The target is the internal head protein.

Target sequence: MKTYEEFITESVKAPKGAFKVRAFTGDAEDFGSLKRNGYSFFNGLGKEIVTHAKRREIAYVVPGKKVDPSDIEDDFDNFGVLTNGKY

Starting nanobody, with residues numbered sequentially along each chain: QVQLVESGGGLVQAGGSLRLSCAASGSDVSNYNQGWYRQAPGKQRELVATISKHGKTHYADSVKGRFTISRDNAKNTVYLQMNSLKPEDTAVYYCRHIRRLPDYYESYWGQGTQVTVSS

A model of the two together, with the target as the first chain:
């Protein structure tokens, strides 16, 4: 039987530094812009999503090293990344 | 019904300046984020500049130091001042208005205004 923490960790399967994505509403060019700016997208199993066609599977977004942390909120708002209510 | 009307495009010689305007109706620009995007023939649309509802600005590397985004809340209008123009700035420029609330997201686009920079 899994512990509560093991169950939560396994269920989330988040890459380190991830934001939980509630929805992605951006178009293909918005997705491309985020990728070029250093964001990576993953499904709920931790597999990278590299195409806009699979956008509904997106569960996490990870800002890469070149992303300025002070830009993240605006990037999410401008390109359609909806996270858990903080935006 | 949110509407965006761009103006101010045209033909200009390299080194010149233009000021683009984006007049919004149906939504207050002060409450949301706006941006300017551009698309040259055969190329992907690219972000040029953004201004947040808090007034924070961001620019593409290719335009930093030459372009300035600004907003006049009383006129409900967003501007792009373009200085030191280069032929590679030739494109259709689009204004974008983003209405983002916790459970709501819509973005709106203007019709575009042509900027042509001759060498």
């Amino acid at each position: 039987m899994k512990t509560y923490e093991e169950f939560i960790t396994e269920s989330v399967k988040a890459p380190k530094g991830a934001f939980k994505v509630r929805a992605f509403t951006g178009d293909a060019e918005d997705f491309g812009s985020l990728k070029r700016n250093g964001y990576s997208f993953f499904n709920g199993l931790g597999k990278e999503i590299v195409t806009h066609a699979k956008r509904r599977e997106i569960a996490y977004v990870v800002p890469g090293k070149k992303v300025d942390p002070s830009d993240i909120e605006d990037d999410f708002d401008n390109f359609g990344v909806l996270t858990n209510g903080k935006y | 019904q949110v509407q965006l009307v761009e103006s101010g495009g045209g033909l200009v010689q390299a080194g010149g300046s233009l000021r683009l305007s984006c007049a919004a109706s149906g939504s207050d620009v002060s409450n949301y984020n706006q941006g300017w995007y551009r698309q040259a023939p055969g190329k992907q649309r690219e972000l040029v500049a953004t201004i947040s509802k808090h007034g924070k600005t961001h620019y593409a590397d290719s335009v930093k130091g030459r372009f300035t985004i600004s907003r006049d809340n009383a006129k409900n209008t967003v501007y792009l001042q373009m200085n030191s123009l280069k032929p590679e700035d030739t494109a259709v420029y689009y204004c974008r208005h983003i209405r983002r609330l916790p459970d709501y997201y819509e973005s709106y686009w203007g019709q575009g205004t042509q900027v042509t920079v001759s060498s």

All structures and outcomes described here are model predictions, not experimental results.

## Round 1: Ile98Leu and Tyr105Asn

If Ile98Leu and Tyr105Asn are made together in the binder's CDR3, predicted binding falls sharply. In the starting design, Ile98 rests against target Asn78, while Tyr105 lies across target Thr25, Gly80 and Leu82. The variant cannot be placed reliably on the target. Losing the broad aromatic ring is a plausible cause, but the two effects cannot be separated.

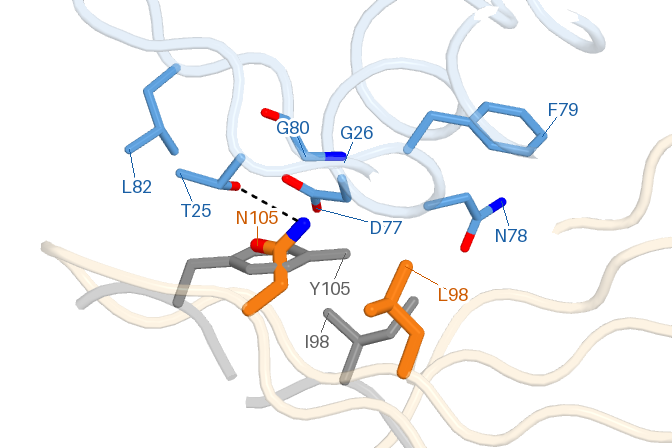
Binder Tyr105Asn and Ile98Leu near target Thr25, Asn78, Gly80 and Leu82, with old side chains in gray, new ones in orange and target residues in blue. In every panel, a dashed line is a polar contact in that particular model; the description keeps to bonds found in a majority of the models.

## Round 2: Lys56Ser and Ile98His

In terms of predicted binding, Lys56Ser in CDR2 with Ile98His in CDR3 leaves the binder inferior to the starting design. Lys56 forms a salt bridge with target Asp71 and hydrogen bonds to target Ser70, including its backbone. Serine is short and uncharged, and histidine puts a polar ring where Ile98 meets target Asn78. Either could contribute, and the variant's position is too uncertain to tell.

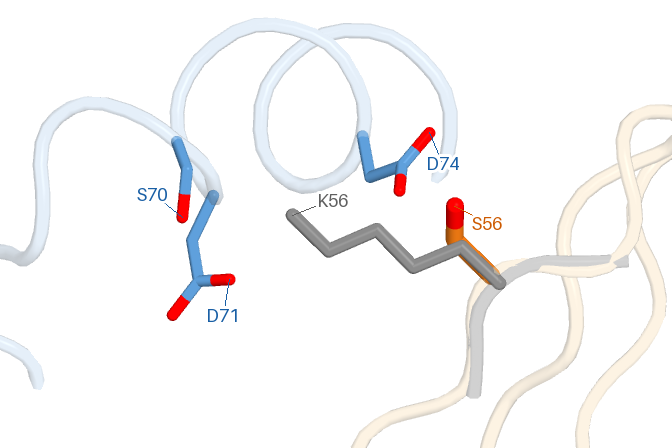
Lys56Ser near target Ser70, Asp71 and Asp74, with the variant laid onto the earlier design's pose.

## Round 3: His58Asn and Ser107Asn

The variant with His58Asn in CDR2 and Ser107Asn in CDR3 is predicted to outperform the starting design by a wide margin. His58 leans on target Asp71, whereas Asn58 only grazes target Asp75. Position 107 makes no consistent contact in either form.

Elsewhere, binder Lys53 gains a salt bridge with target Glu73, and the backbone of binder Leu47 gains a hydrogen bond to target Glu29. Binder Arg100 loses its contacts with target Val81 and Tyr87 and approaches the like-charged target Arg22. The benefit may be indirect and cannot be assigned to either substitution. Both are carried forward.

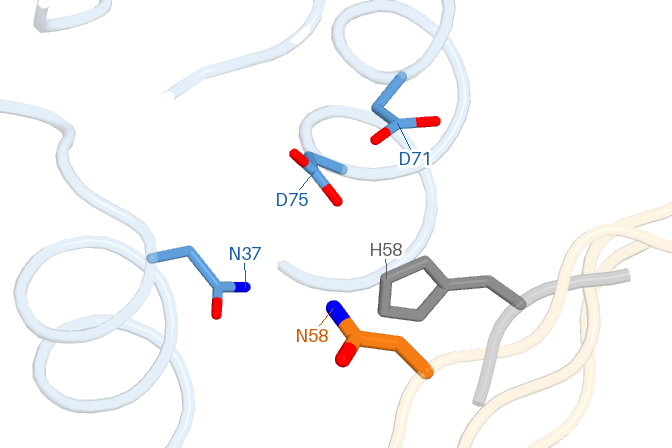
His58Asn beside target Asn37, Asp71 and Asp75.

## Round 4: Arg100Ile

For Arg100Ile in CDR3, the prediction is a large loss of binding against the best design so far. Arg100 forms a salt bridge with target Asp77 and touches target Leu82. Isoleucine touches both and removes the positive charge near target Arg22, but cannot form the bridge. Binder Asn33, Ser52 and Tyr105 also lose contacts, although Tyr105 picks up target Thr25. The salt bridge appears to be worth more than relief from the repulsion.

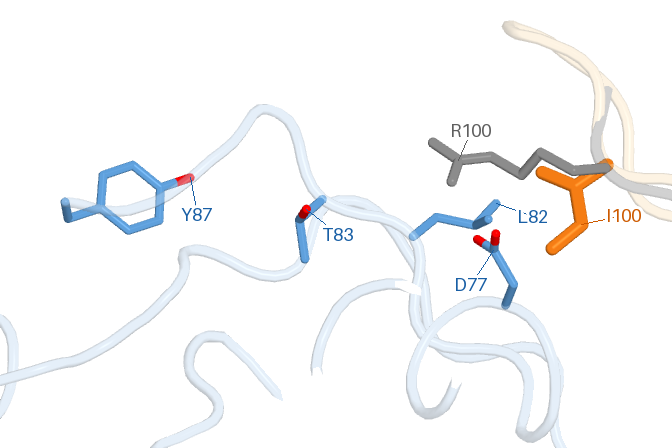
Arg100Ile among target Asp77, Leu82, Thr83 and Tyr87.

## Round 5: Tyr105His

Tyr105His in CDR3 is expected to make the binder far less sticky toward the target. In the best design so far, Tyr105 hydrogen bonds to target Asp77 and the backbone of target Phe76 and Val81, while nestling against Asp77, Gly80, Val81 and Leu82. The histidine variant has no dependable docking position. Its smaller ring probably cannot cover the same surface or reach the same partners.

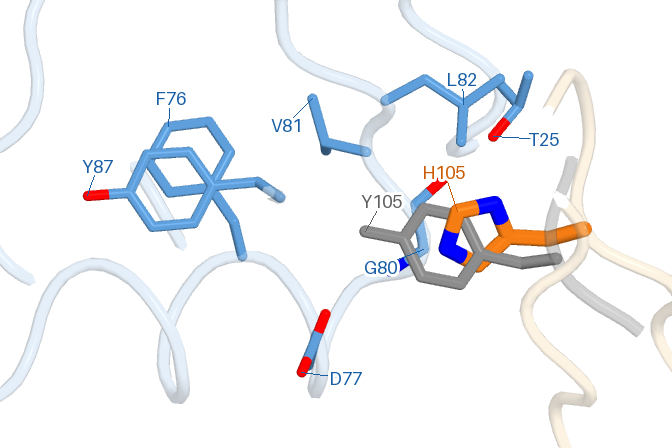
Tyr105His with target Phe76, Asp77, Gly80, Val81 and Leu82.

## Round 6: Ser52Asn

With Ser52Asn in CDR2, modelled binding drops steeply. Ser52 sits against target Asp74 and hydrogen bonds to it. Asparagine keeps a hydrogen bond to Asp74, but the binder shifts, breaking the links from binder Leu47, Lys53 and Lys56 to target Glu29, Glu73 and Ser70, respectively. The larger amide seems to fit only at the expense of other contacts.

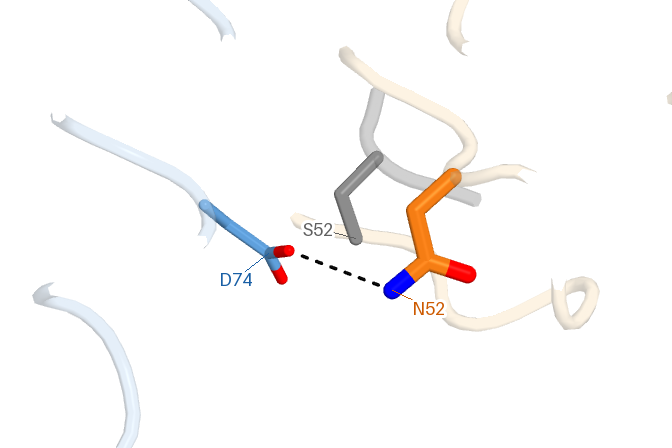
Ser52Asn next to target Asp74.

## Round 7: Tyr105Leu

As a predicted binder, the CDR3 variant Tyr105Leu is much inferior to the best design so far. Leucine still touches target Asp77 and Gly80, but makes none of tyrosine's hydrogen bonds and no longer reaches target Val81 or Leu82. The backbone of binder Pro102 also loses its hydrogen bond to target Arg22. Together with the histidine result, this suggests that the site needs both a large ring and a hydroxyl.

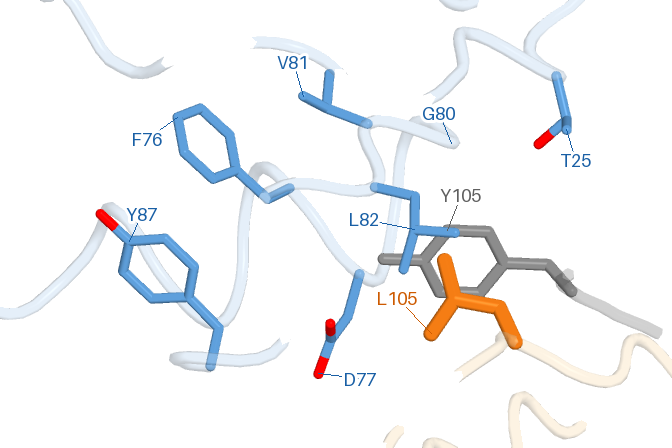
Tyr105Leu with target Phe76, Asp77, Gly80, Val81 and Leu82.

## Round 8: Leu101Ile

Computed binding for Leu101Ile in CDR3 falls well short of the best design so far. Leu101 merely brushes target Leu82, and isoleucine makes no lasting contact. The binder nevertheless moves, losing the salt bridge from its framework Arg45 to target Asp27 and the contact of its Tyr105 with target Val81. Position 101's own contacts do not explain the loss, though branching closer to the backbone might alter the loop's shape.

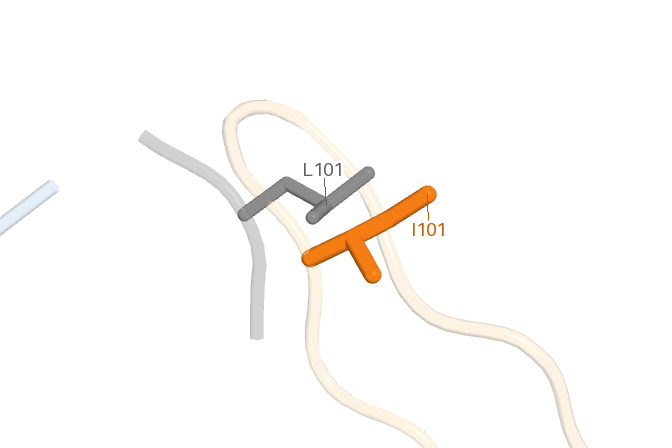
Leu101Ile, with no target residue close enough to be drawn.

## Round 9: Ser52Gly and Arg100Tyr

Combining Ser52Gly in CDR2 with Arg100Tyr in CDR3 gives a large predicted loss of binding. Glycine removes the hydroxyl that bonds to target Asp74, and tyrosine removes the charge that pairs with target Asp77. No convincing complex emerges. Two polar anchors are removed at once, so their individual shares in the result are unknown.

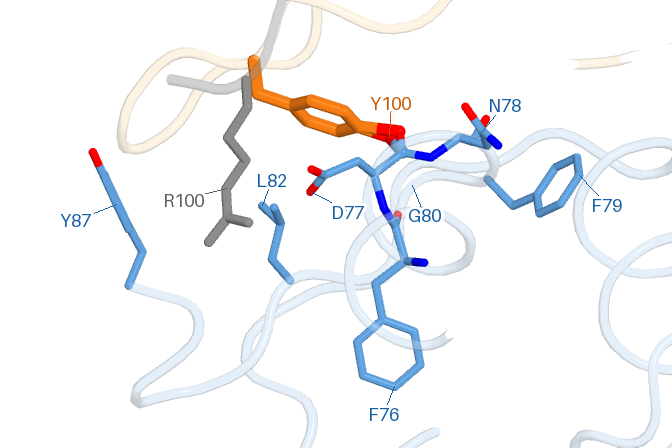
Arg100Tyr near target Asp77, Leu82 and Tyr87.

## Round 10: Asn58Leu

Asn58Leu in CDR2 is expected to make the binder stickier toward the target. Where asparagine only skims target Asp75, leucine settles against target Asn37 and Phe79. New hydrogen bonds also appear from binder Thr50 to target Asn78, from binder His54 to target Asp74, and from binder Asn33 to the Asp74 backbone. A nonpolar side chain suits the phenylalanine ring and may seat the neighboring residues more snugly. Leu58 joins Asn107 in the best design so far.

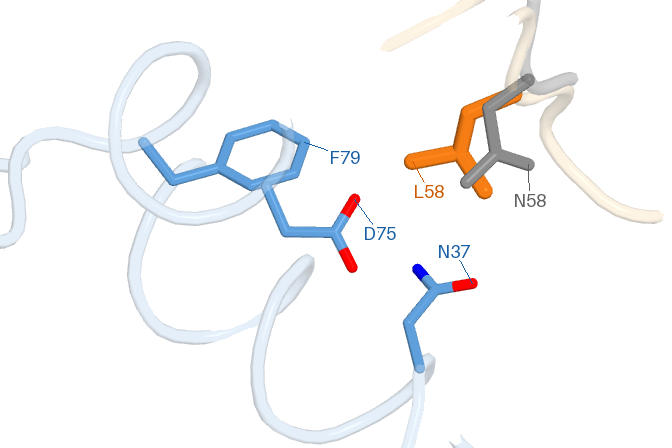
Asn58Leu beside target Asn37, Asp75 and Phe79.

## Round 11: Ser52Ala

When Ser52Ala is introduced into CDR2, predicted binding goes down markedly. Alanine is close to serine in size but lacks the hydroxyl that hydrogen bonds to target Asp74, and the variant's placement becomes uncertain. Since the bulkier asparagine also fares poorly, the position seems to require both small size and a hydrogen bond donor.

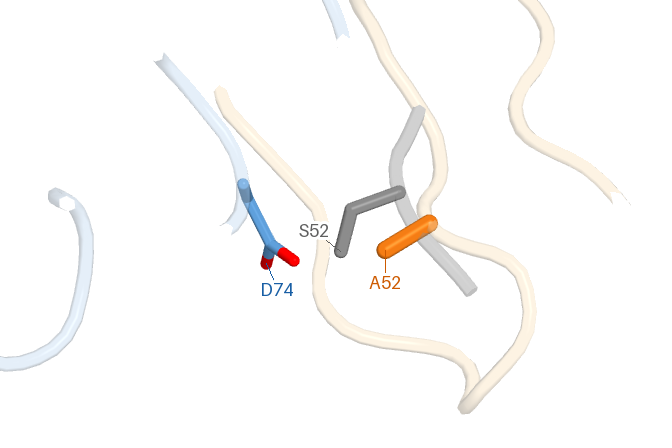
Ser52Ala next to target Asp74.

## Round 12: Leu58Ile and Arg100Ser

For expected binding, Leu58Ile in CDR2 with Arg100Ser in CDR3 puts the binder far below the best design so far. The model finds no settled arrangement for the complex. Isoleucine reshapes the side chain facing target Asn37 and Phe79, while serine can neither form a salt bridge with target Asp77 nor match arginine's reach toward target Leu82. Replacing Arg100 alone is already costly in round 4, so this result says little about Ile58.

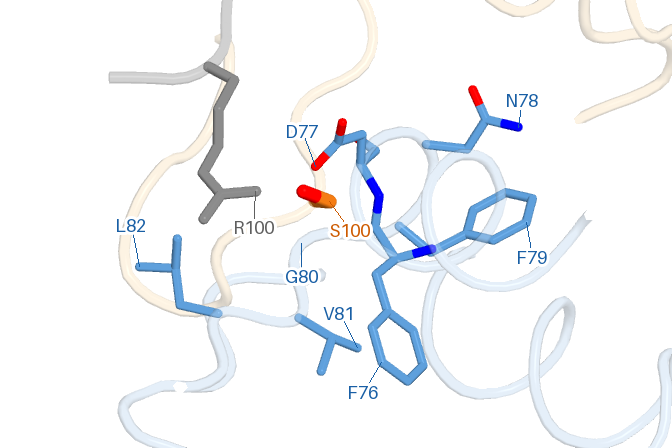
Arg100Ser near target Asp77, Val81 and Leu82, with the variant laid onto the earlier design's pose.

## Round 13: Ser52Arg

The CDR2 variant Ser52Arg is predicted to underperform the best design so far by a large margin. A positive charge might seem a good match for target Asp74, serine's hydrogen bond partner, yet the variant does not dock reliably. Arginine is probably too large for a position so close to the target surface.

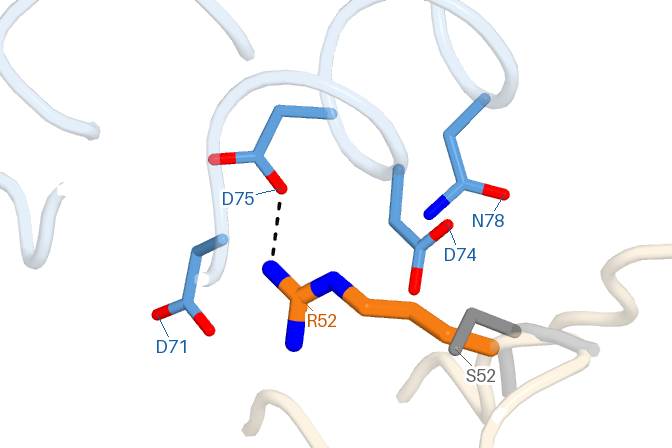
Ser52Arg among target Asp71, Asp74, Asp75 and Asn78.

## Round 14: Lys53Tyr

The computed verdict on Lys53Tyr in CDR2 is a heavy loss of binding. Lys53 forms a salt bridge with Glu73 on the target's acidic helix. Tyrosine substitutes a stiff, neutral ring for the flexible, charged chain, and no trustworthy binding position is found. The charge pair is likely important, although the ring's bulk may also matter.

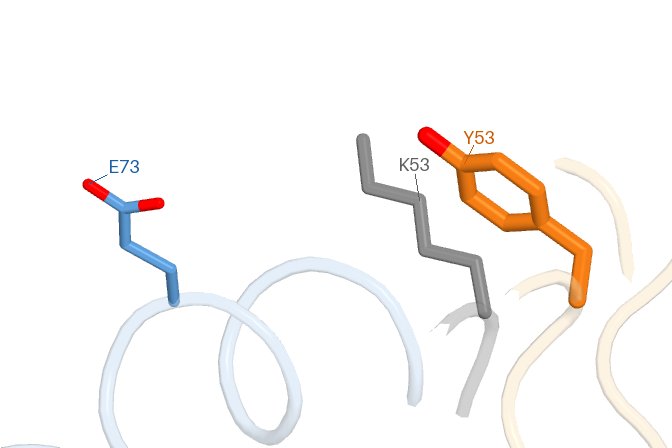
Lys53Tyr next to target Glu73.

## Round 15: Lys56Arg

Lys56Arg in CDR2 renders the binder much less sticky toward the target in the model. Lysine forms a salt bridge with target Asp71, while arginine lies against Asp71 and bridges to both it and target Asp75. However, binder Thr50 loses contact with target Phe79, and binder Tyr105 loses its hydrogen bonds to target Asp77 and the Phe76 backbone. The local gain apparently comes at the cost of a poorer fit elsewhere.

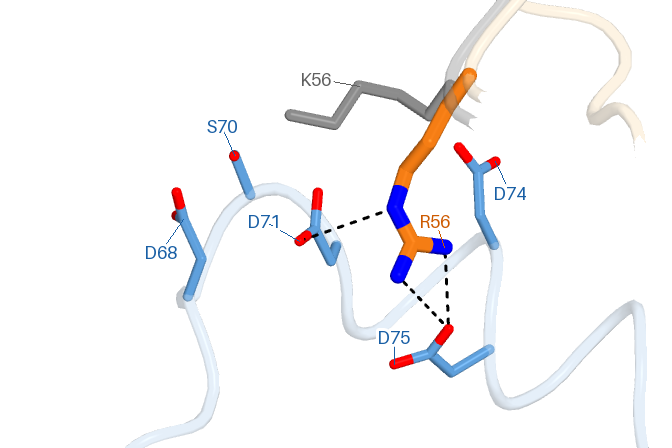
Lys56Arg near target Ser70, Asp71, Asp74 and Asp75.

## Round 16: Thr50Gly

If Thr50Gly is made in CDR2, expected binding declines greatly. Thr50 hydrogen bonds to target Asn78 and fits against both Asn78 and Phe79, a pairing that suits its hydroxyl and methyl groups. The glycine variant has no well-defined position on the target. Removing the side chain presumably leaves a gap and may also loosen the binder's backbone.

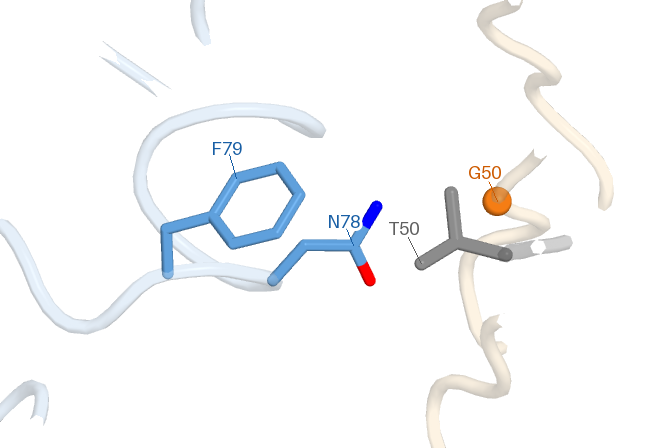
Thr50Gly beside target Asn78 and Phe79.

## Round 17: Ser52Asp and Leu58Phe

In predicted binding, the CDR2 pair Ser52Asp and Leu58Phe leaves the binder far inferior to the best design so far. Aspartate replaces the hydrogen bond donor facing target Asp74 with a like charge, and phenylalanine adds bulk where leucine meets target Asn37 and Phe79. The complex cannot be modelled with confidence. Repulsion would fit the sensitivity of position 52, but neither substitution is tested alone.

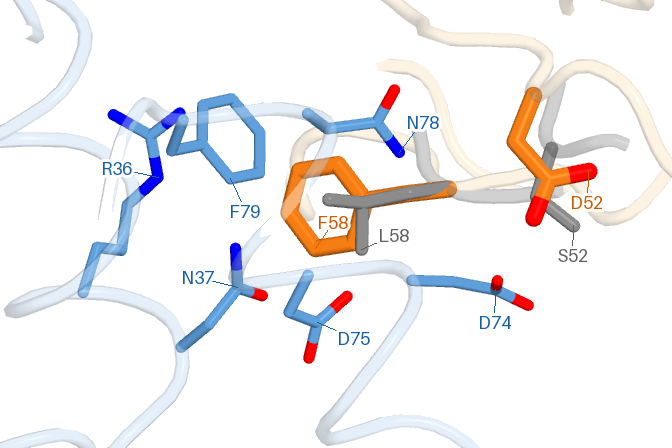
Leu58Phe and Ser52Asp with target Asn37, Asp74, Asp75 and Phe79.

## Round 18: Asp103Val

Modelled binding of the CDR3 variant Asp103Val trails far behind the best design so far. Asp103 forms a salt bridge with target Arg22, whereas valine finds no regular partner. The binder repositions, losing the salt bridge between its Arg100 and target Asp77, along with contacts from its Tyr37 and Thr50 to target Glu29 and Phe79. The negative charge probably helps hold CDR3 in place.

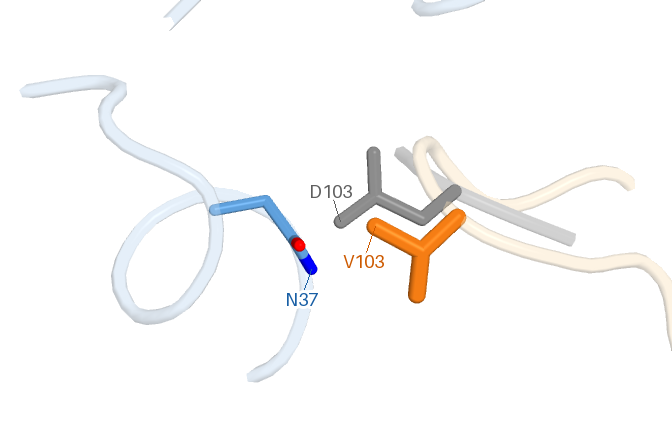
Asp103Val with target Asn37, shown with the old binder laid onto the new pose.

## Round 19: Asp103Glu

For Asp103Glu in CDR3, the prediction is essentially no change in binding. Glutamate preserves the salt bridge with target Arg22, and binder Lys56 gains a hydrogen bond to the backbone of target Ser70. Set beside valine, this suggests that charge matters more here than exact length. The best design so far keeps Asp103.

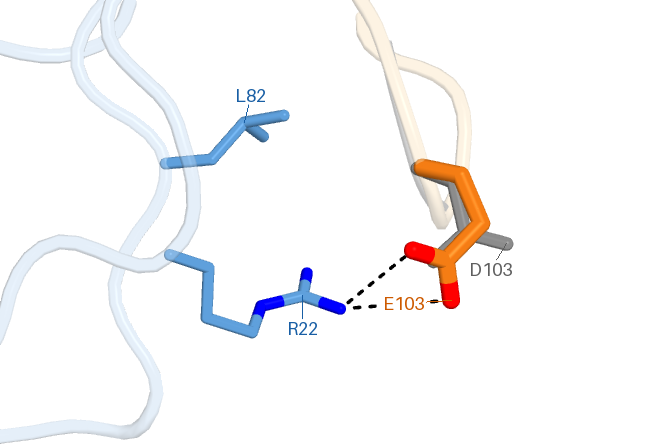
Asp103Glu near target Arg22 and Leu82.

## Final design

The best design overall comes from round 10 and differs from the start by His58Leu and Ser107Asn. It is predicted to bind far better than the starting nanobody, and its interface is modelled with confidence.

Final sequence: QVQLVESGGGLVQAGGSLRLSCAASGSDVSNYNQGWYRQAPGKQRELVATISKHGKTLYADSVKGRFTISRDNAKNTVYLQMNSLKPEDTAVYYCRHIRRLPDYYENYWGQGTQVTVSS

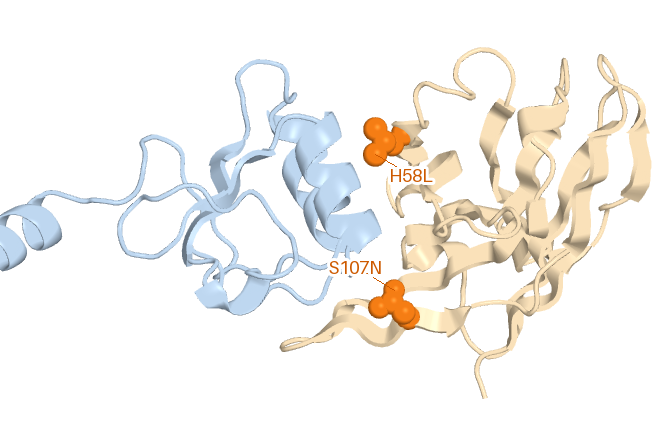
The whole final complex, with the target in pale blue, the binder in pale orange and the side chains that differ from the start as orange spheres.

## What the target wants

The predictions favor a binder that meets this largely acidic surface with well-placed positive charges: Lys53 for target Glu73, Lys56 for target Asp71 and Arg100 for target Asp77. Binder Arg45 and Arg96 pair with target Asp27 and Asp30, though neither is varied here. Target Arg22 calls for the opposite charge, supplied about equally well by aspartate or glutamate at binder position 103.

Close fit matters too. The favored binder residues are a small hydroxyl-bearing Ser52 against target Asp74, Thr50 against target Asn78 and Phe79, and a nonpolar Leu58 against target Asn37 and Phe79. Binder Tyr105 provides both a ring and a hydroxyl for the target stretch from Phe76 to Leu82. Asn107 is retained without evidence of a benefit of its own.

The predictions argue against neutralizing binder positions 53, 100 or 103, shrinking Thr50 or Tyr105, and either enlarging Ser52 or removing its hydroxyl. They also disfavor the seemingly conservative Lys56Arg and Leu101Ile, both of which disturb contacts elsewhere in the interface.